Client: The target is subtilisin inhibitor 1 from Pooideae: MSGVDAPGRWAWPELVGVSASLAVPKIKQDRPDVGVQVIPDGTPVPPDFNAERVRVFYDSLQPGAIVTQIPKVG

The starting antibody Fv is: VH: EVQLVESGGGVVQPGRSLRLSCAASGFTFSSYIMHWVRQAPGKGLEWVAVILRGDNRTYYADSVKGRFTISRDNSKSTLYLQMNNLRAEDTAVYYCARLDTSVDPRYFSVRKYLDYWGQGTLVTVSS VL: QSVLTQPPSVSAAPGQKVTISCSGSSSNFAKLSISWYQQLPGTAPKLLIYDNDERPSGIPDRFSGSKSGTSATLGITGLQTGDEADYYCGTLDDGFRSYVFGGGTKLTVL

Backbone model:
């Protein structure tokens, strides 16, 4: 019950401003059932929904790849 | 209530070191990106350094890179600035500031502005 | 890196209105989220406006913000002598890796 309400199960707002190298393992730990796509921010993506996918947008023009948008299922 | 209190300022000779502290209270310190900002007497605000959350990556203004080190101790809710090889141009009031990283529910996005500032601590570098 | 340019000073009489501009030199300015900070004499800066035009709780509605493609504006109506302060625009620069301020504008209420 309580795990369904946790932001980390469906969204990870705490990962914005964190390196992708830390963020991706955390998402996989919390939701081993999803595929994680790591995408440079500003890249057009399909507007479709996929319940088994988390998109992680990161800054693409700078070393140290920092998460720029809230990762979420969809 | 959110509070940030800087300490450790003082008068020092050029080439010496100081360590500033910023004690935080009223919020979950480890969840926030933290900045140092300085202001020389009669001058404008100058960004100095940032420490991110999570793996605590650090970045610096070119004017202080290699001399200053920002760090944090999340268990003590304290931000630090180690200032080495001080120069006269480092004379300033030093502020710590919090970058608001809370969720804006209207856009489901993280906020990105310096919402709380400490009172500042004065560093004077002179012979 | 973004450069934010402000006039060094503005003045107006009590009761009048004034605007303070903040201009960007970057083609990316339209995407920036501009904040405004007020610094009263002898005090720390305080957040006045965020996200270009939003007021934090406790900021009166005579303070307003707006932004267009290359310029942001702070508007102050009904000027009071207590509004005499330095005003800074600011924004995140290089993602989360730095912050940039305008040079500041001294408001004098005559």
């Amino acid at each position: 019950m309580s795990g369904v309400d946790a932001p980390g199960r469906w969204a990870w707002p705490e990962l914005v401003g964190v390196s992708a190298s830390l963020a991706v393992p955390k998402i996989k730990q919390d939701r081993p059932d999803v595929g994680v796509q790591v995408i440079p921010d500003g890249t057009p993506v399909p507007p479709d929904f996929n319940a088994e996918r988390v998109r992680v947008f990161y800054d693409s023009l700078q070393p140290g790849a920092i998460v720029t948008q809230i990762p979420k299922v969809g | 209530e959110v509070q940030l209190v800087e300490s450790g300022g003082g008068v020092v000779q050029p080439g010496r070191s100081l360590r500033l502290s910023c004690a935080a209270s009223g919020f979950t310190f480890s969840s926030y990106i933290m900045h140092w900002v300085r202001q020389a007497p009669g001058k404008g605000l100058e960004w100095v350094a940032v420490i991110l959350r999570g793996d605590n990556r650090t970045y610096y203004a070119d004017s202080v890179k290699g001399r200053f080190t920002i760090s944090r101790d999340n268990s003590k809710s304290t931000l630090y600035l180690q200032m080495n090889n001080l120069r006269a141009e480092d004379t300033a009031v030093y502020y710590c500031a919090r970058l608001d990283t809370s969720v804006d529910p209207r856009y489901f996005s993280v906020r990105k502005y310096l919402d709380y500032w400490g009172q500042g601590t004065l560093v004077t570098v002179s012979s | 890196q973004s450069v934010l340019t402000q006039p060094p000073s503005v003045s107006a009489a009590p009761g009048q209105k004034v605007t303070i501009s903040c201009s960007g030199s970057s083609s990316n300015f339209a995407k920036l989220s501009i904040s405004w900070y007020q610094q009263l004499p002898g005090t720390a800066p305080k957040l006045l406006i965020y996200d270009n035009d939003e007021r934090p709780s406790g900021i009166p509605d005579r303070f307003s913000g707006s932004k267009s493609g290359t310029s942001a504006t702070l508007g102050i109506t009904g000027l009071q002598t207590g509004d005499e302060a330095d005003y800074y625009c600011g924004t995140l620069d290089d993602g989360f890796r730095s912050y940039v301020f305008g040079g500041g504008t001294k408001l004098t209420v005559l």

Consultant: Every structure and outcome here comes from comparing computed predictions, not from measurement.

Client: Numbering each chain sequentially, heavy R53 in CDR-H2 hydrogen-bonds to the backbone of target P13, E14 and V16 and rests against E14 and V18. Does the R53Y variant hold the target more tightly?

Consultant: Seemingly not; its predicted grip loosens greatly. No reliable binding arrangement emerges. Tyrosine probably cannot reach several backbone carbonyls at once as arginine can.

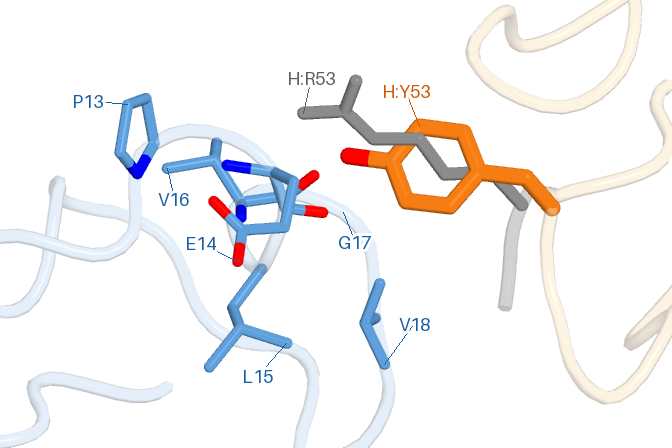
Heavy R53Y overlaid on the baseline pose near target P13 to V18, with the old side chain gray, the new one orange and target residues blue. In every panel, a dashed line is a polar contact in that particular model; the text counts only contacts that most of the models share.

Client: Heavy L52 lies against target I66. Does L52G retain, exceed or fall short of the baseline's binding?

Consultant: It falls far short in the prediction, and the antibody's placement becomes uncertain. Glycine has no side chain, so it likely leaves a gap beside the target's hydrophobic I66.

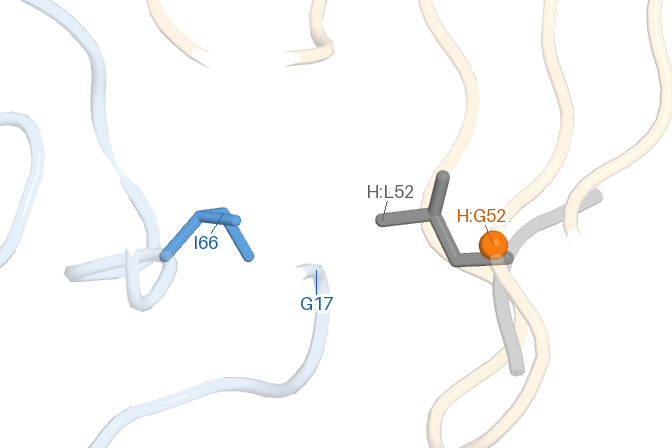
Heavy L52G with target G17 and I66.

Client: Heavy D55 hydrogen-bonds to target S19 and touches L22. Would heavy D55E, together with heavy L52W at the contact with target I66, raise or lower binding?

Consultant: Lower it sharply, the prediction suggests. No dependable complex forms. Both side chains grow and may crowd CDR-H2 against the target, but neither can be blamed alone.

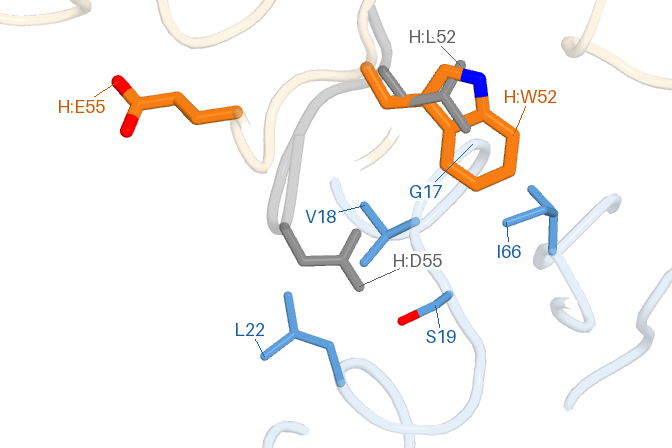
Heavy L52W and D55E overlaid on the baseline pose near target S19, L22 and I66.

Client: Heavy Y107 in CDR-H3 has no consistent target contact, and light D94 in CDR-L3 grazes target Q62. Would heavy Y107R with light D94R make binding worse or better?

Consultant: Better, as modelled, so both mutations enter the baseline. Heavy R107 still lacks a consistent contact, while light R94 brushes target D59 and L61. Replacing a negative charge with a positive one near that target aspartate may help, though neither mutation is tested alone.

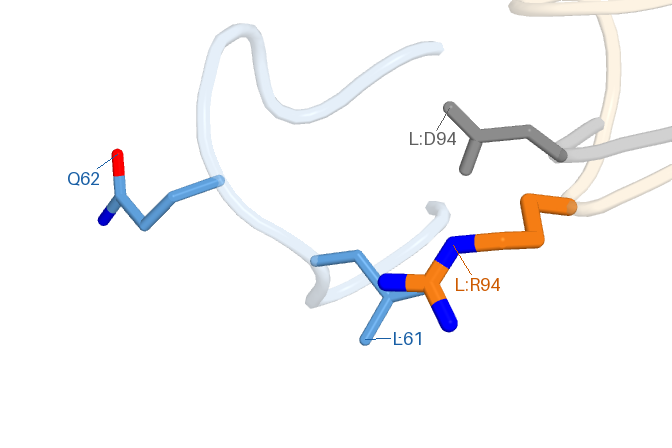
Light D94R with target L61 and Q62.

Client: Heavy V103 sits against target P13 and I70, and heavy L52 against target I66. Does a variant with heavy L52Y and V103I hold on more tightly?

Consultant: Seemingly not; its modelled grip is far looser, with no trustworthy placement. Either larger side chain might overfill a snug hydrophobic contact, and their effects cannot be separated.

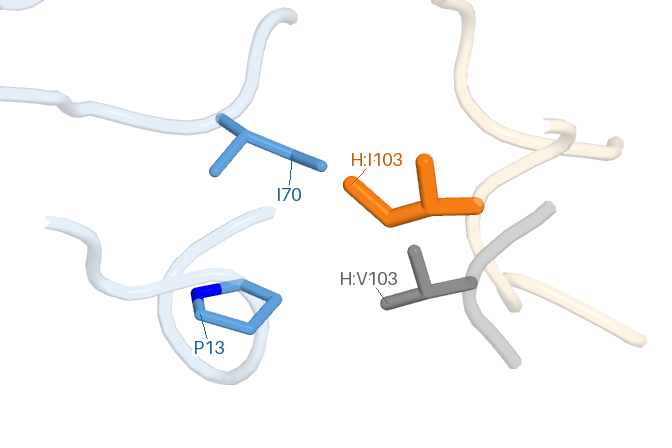
Heavy V103I overlaid on the baseline pose near target P13 and I70.

Client: Heavy S109 skims target I70, while light F96 covers target V16 and G17. Does heavy S109P with light F96L match, exceed or fall short of the baseline?

Consultant: Its predicted binding falls far short, and the docking is unresolved. Proline might distort CDR-H3, leucine might cover less surface than the ring, or both.

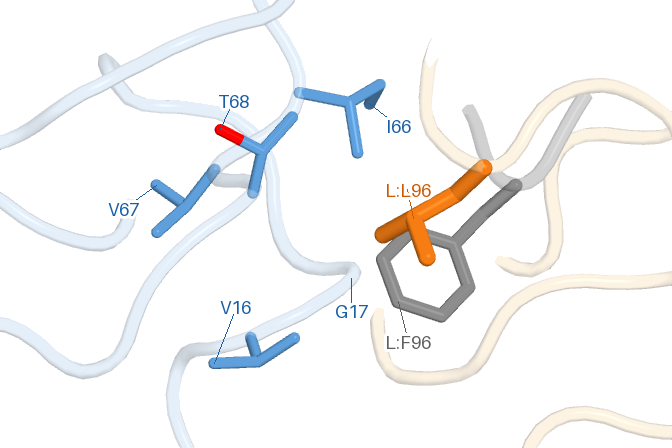
Light F96L with target V16, G17 and I66 to T68.

Client: Light G95 just reaches target D59, and heavy D55 meets target S19 and L22. Would heavy D55H with light G95L be expected to raise or lower binding?

Consultant: Lower it greatly, most likely. The new contacts cannot be read with confidence. Histidine may disrupt the hydrogen bond to target S19, or leucine may strain CDR-L3 where glycine fits.

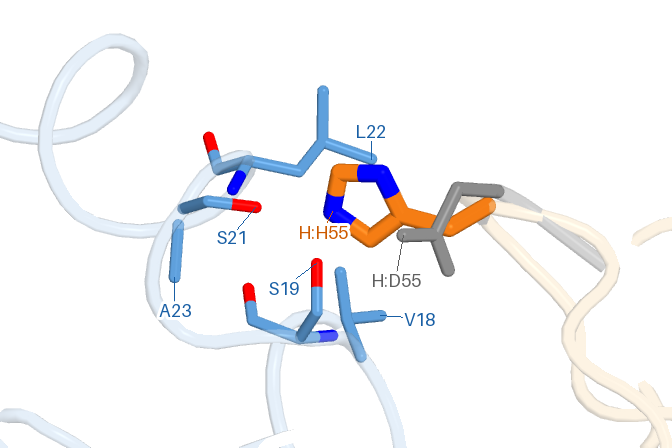
Heavy D55H overlaid on the baseline pose near target V18, S19 and L22.

Client: In this baseline, heavy R53 bonds to the backbone of target P13 and V16 and leans on E14. Hypothetically, would R53K make binding worse or better?

Consultant: Worse, by prediction. Lysine hydrogen-bonds to the backbone of target E14 and V16 and lies against G17 and V18, but the P13 bond disappears. The positive charge seems to preserve docking, while arginine's broader head probably suits these carbonyls better.

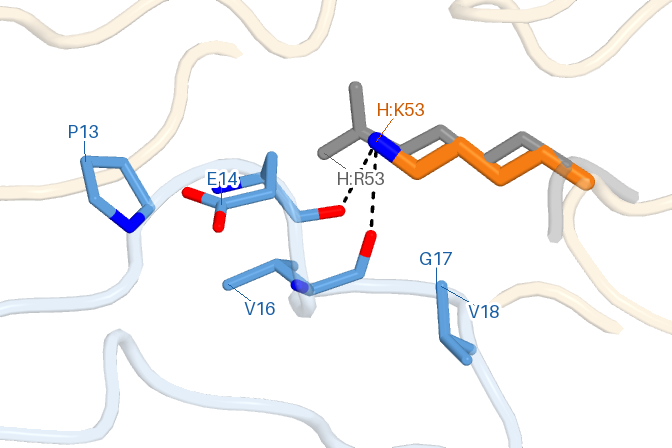
Heavy R53K with target P13, E14 and V16 to G17 and V18.

Client: Heavy G54 makes only glancing contact with target V18 and L22. Does the G54I variant grip more tightly?

Consultant: Seemingly not; the computed grip weakens drastically, and no convincing arrangement remains. Despite the hydrophobic neighbours, there may be no room for isoleucine, or the loop may need a backbone shape that favors glycine.

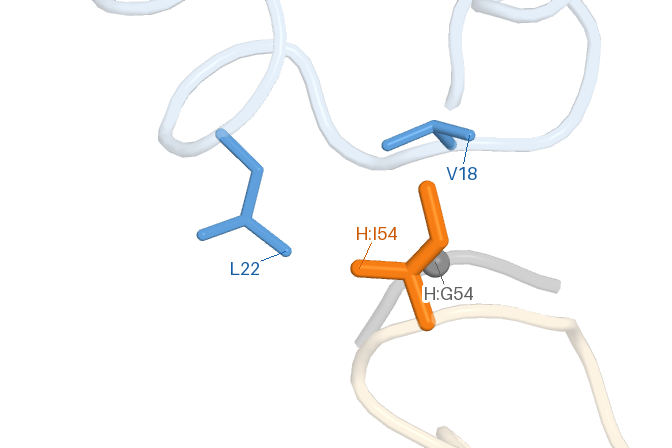
Heavy G54I with target V18 and L22.

Client: Heavy D55 contacts target S19 and L22, and light R94 brushes target D59 and L61. Does heavy D55A with the reversion light R94D retain, exceed or fall short of baseline binding?

Consultant: It is predicted to fall far short. The antibody docks differently, with heavy A55 making no lasting contact and light D94 grazing target T68. Losing the bond to target S19 and restoring a negative charge near target D59 could both contribute.

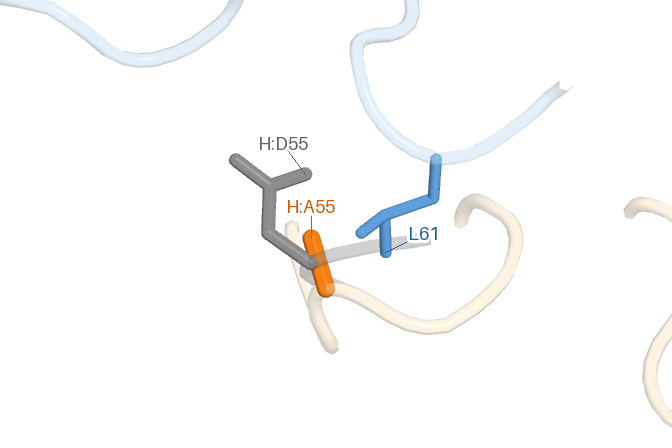
Heavy D55A with target L61, the baseline binder overlaid on the variant's pose.

Client: Would heavy R53I, replacing the arginine that bonds to the backbone of target P13 and V16, raise or lower binding?

Consultant: A large drop is expected, with no well-defined complex. Isoleucine's side chain cannot donate hydrogen bonds, which probably leaves those target carbonyls without a partner.

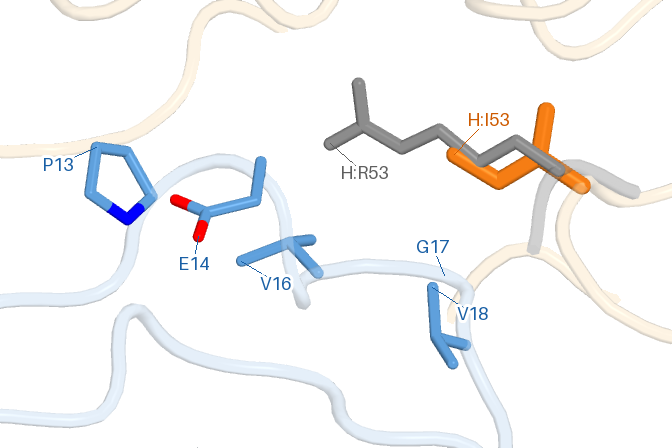
Heavy R53I with target P13, E14 and V16 to V18.

Client: Heavy Y59 in CDR-H2 hydrogen-bonds to the backbone of target P63. Would Y59L make this a worse binder or a better one?

Consultant: Far worse, as computed. Leucine only skims target Q62 and P63, and heavy R57 loses its contact with target G64. Leucine lacks both the hydroxyl and the flat ring, and may fill this space poorly.

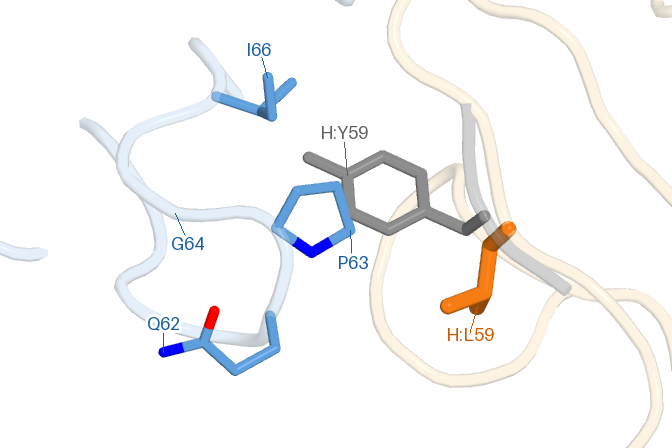
Heavy Y59L with target Q62, P63, G64 and I66.

Client: Consider heavy R53Y on the present baseline, where the arginine bonds to the backbone of target P13 and V16. Does this variant hold on more tightly?

Consultant: Seemingly not; its predicted hold is again far weaker, and its position uncertain. The arginines added at heavy 107 and light 94 apparently cannot make up for those backbone bonds.

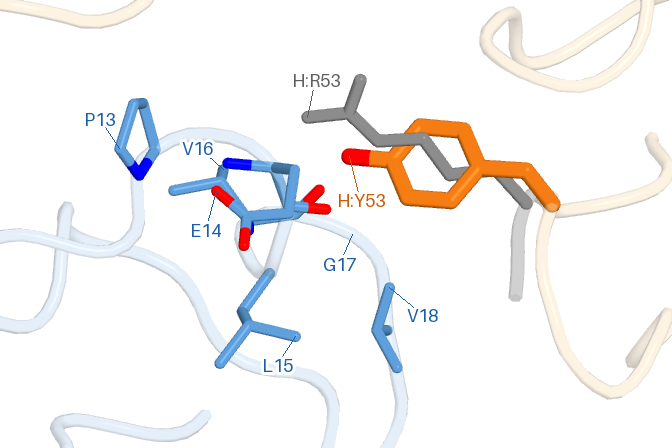
Heavy R53Y overlaid on the baseline pose near target P13 to V18.

Client: Heavy V110 nestles against target V16 and I70, and heavy G54 lightly meets target V18 and L22. Does heavy G54H with heavy V110I match, exceed or fall short of the baseline?

Consultant: Modelled binding falls far short, without a credible docking. Crowding at heavy 54 would agree with the G54I result, but V110I may also contribute.

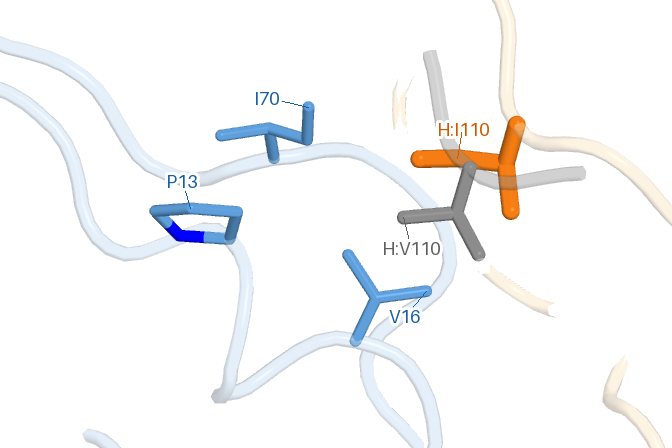
Heavy V110I overlaid on the baseline pose near target P13, V16 and I70.

Client: Light F96 rests on target V16 and G17. Would F96D alone be expected to raise or lower binding?

Consultant: Lower it steeply, most likely. The prediction settles on no clear arrangement. A small, charged aspartate is probably a poor substitute for a ring covering nonpolar surface.

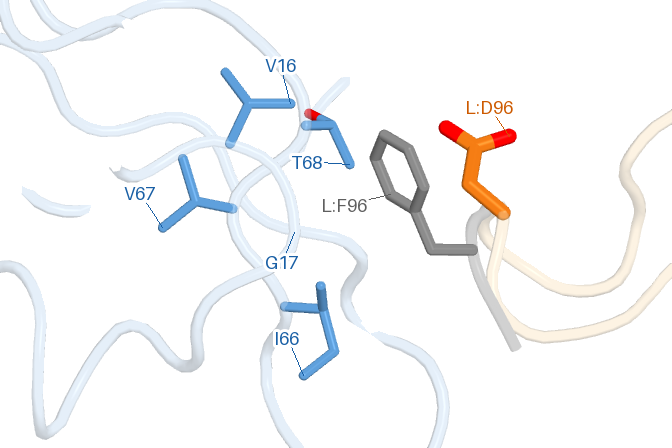
Light F96D overlaid on the baseline pose near target V16, G17 and I66 to T68.

Client: Heavy Y59 has that hydrogen bond to the backbone of target P63. Hypothetically, would Y59F make binding worse or better?

Consultant: Better, by prediction, and it joins the baseline. Phenylalanine only grazes target P63. Light R97 gains a hydrogen bond to the backbone of target G64, while heavy R57 loses contact with that glycine. Y59L also gives up the hydroxyl and the heavy R57 contact, so the ring seems to be what matters, perhaps by supporting the neighbouring loops.

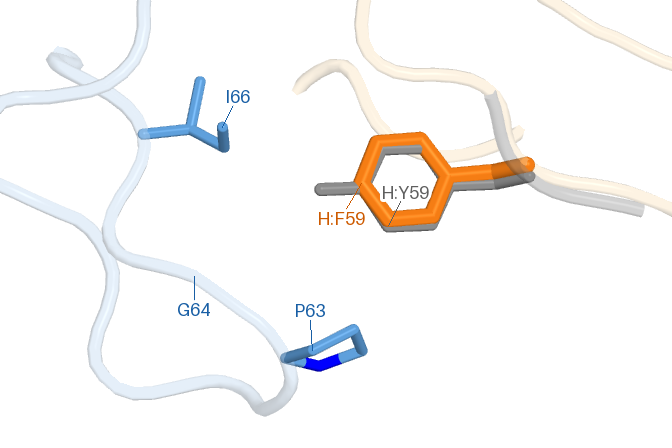
Heavy Y59F with target P63, G64 and I66.

Client: Which design comes out best overall?

Consultant: The one carrying heavy Y59F, heavy Y107R and light D94R, which is predicted to bind far better than the start, with a confidently modelled interface: VH: EVQLVESGGGVVQPGRSLRLSCAASGFTFSSYIMHWVRQAPGKGLEWVAVILRGDNRTFYADSVKGRFTISRDNSKSTLYLQMNNLRAEDTAVYYCARLDTSVDPRRFSVRKYLDYWGQGTLVTVSS VL: QSVLTQPPSVSAAPGQKVTISCSGSSSNFAKLSISWYQQLPGTAPKLLIYDNDERPSGIPDRFSGSKSGTSATLGITGLQTGDEADYYCGTLDRGFRSYVFGGGTKLTVL

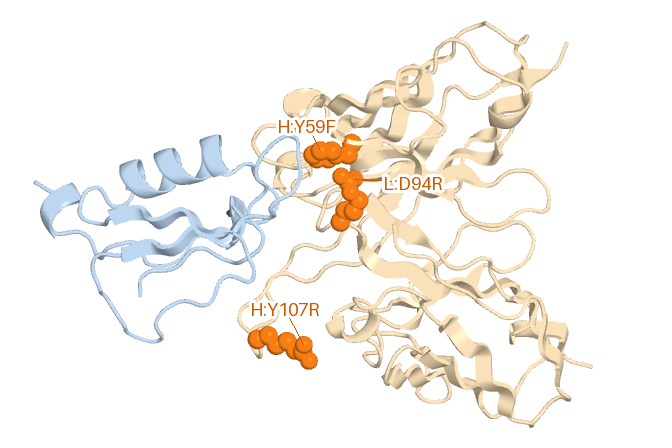
The whole final complex, with the target pale blue, the binder pale orange and the side chains that differ from the start as orange spheres.

Client: What does this target want from a binder?

Consultant: In CDR-H2, the predictions favor arginine at heavy 53 to bond with the backbone of target P13, E14 and V16, leucine at heavy 52 against target I66, and glycine at heavy 54. Heavy 59 does best with an aromatic ring, preferably phenylalanine. Heavy D55 supplies a hydrogen bond to target S19, though it is only ever changed alongside another residue.

Hydrophobic side chains carry much of the remaining interface. Heavy V103, F108 and V110 gather around target I70, with heavy F108 also reaching target W10, A11 and K72, while light F96 covers target V16 and G17. Positive charge appears to suit the region around target D59. Light R97, which is never mutated, forms a salt bridge with it and bonds to the backbone of target L61, P63 and G64, and light R94 rests on target L61.

The predictions argue against replacing heavy R53, even with lysine, stripping the side chain from heavy 52, adding bulk at heavy 54, losing the ring at heavy 59 or putting an acid at light 96. Large aromatics at heavy 52 also look unfavorable, although that evidence comes only from paired mutations.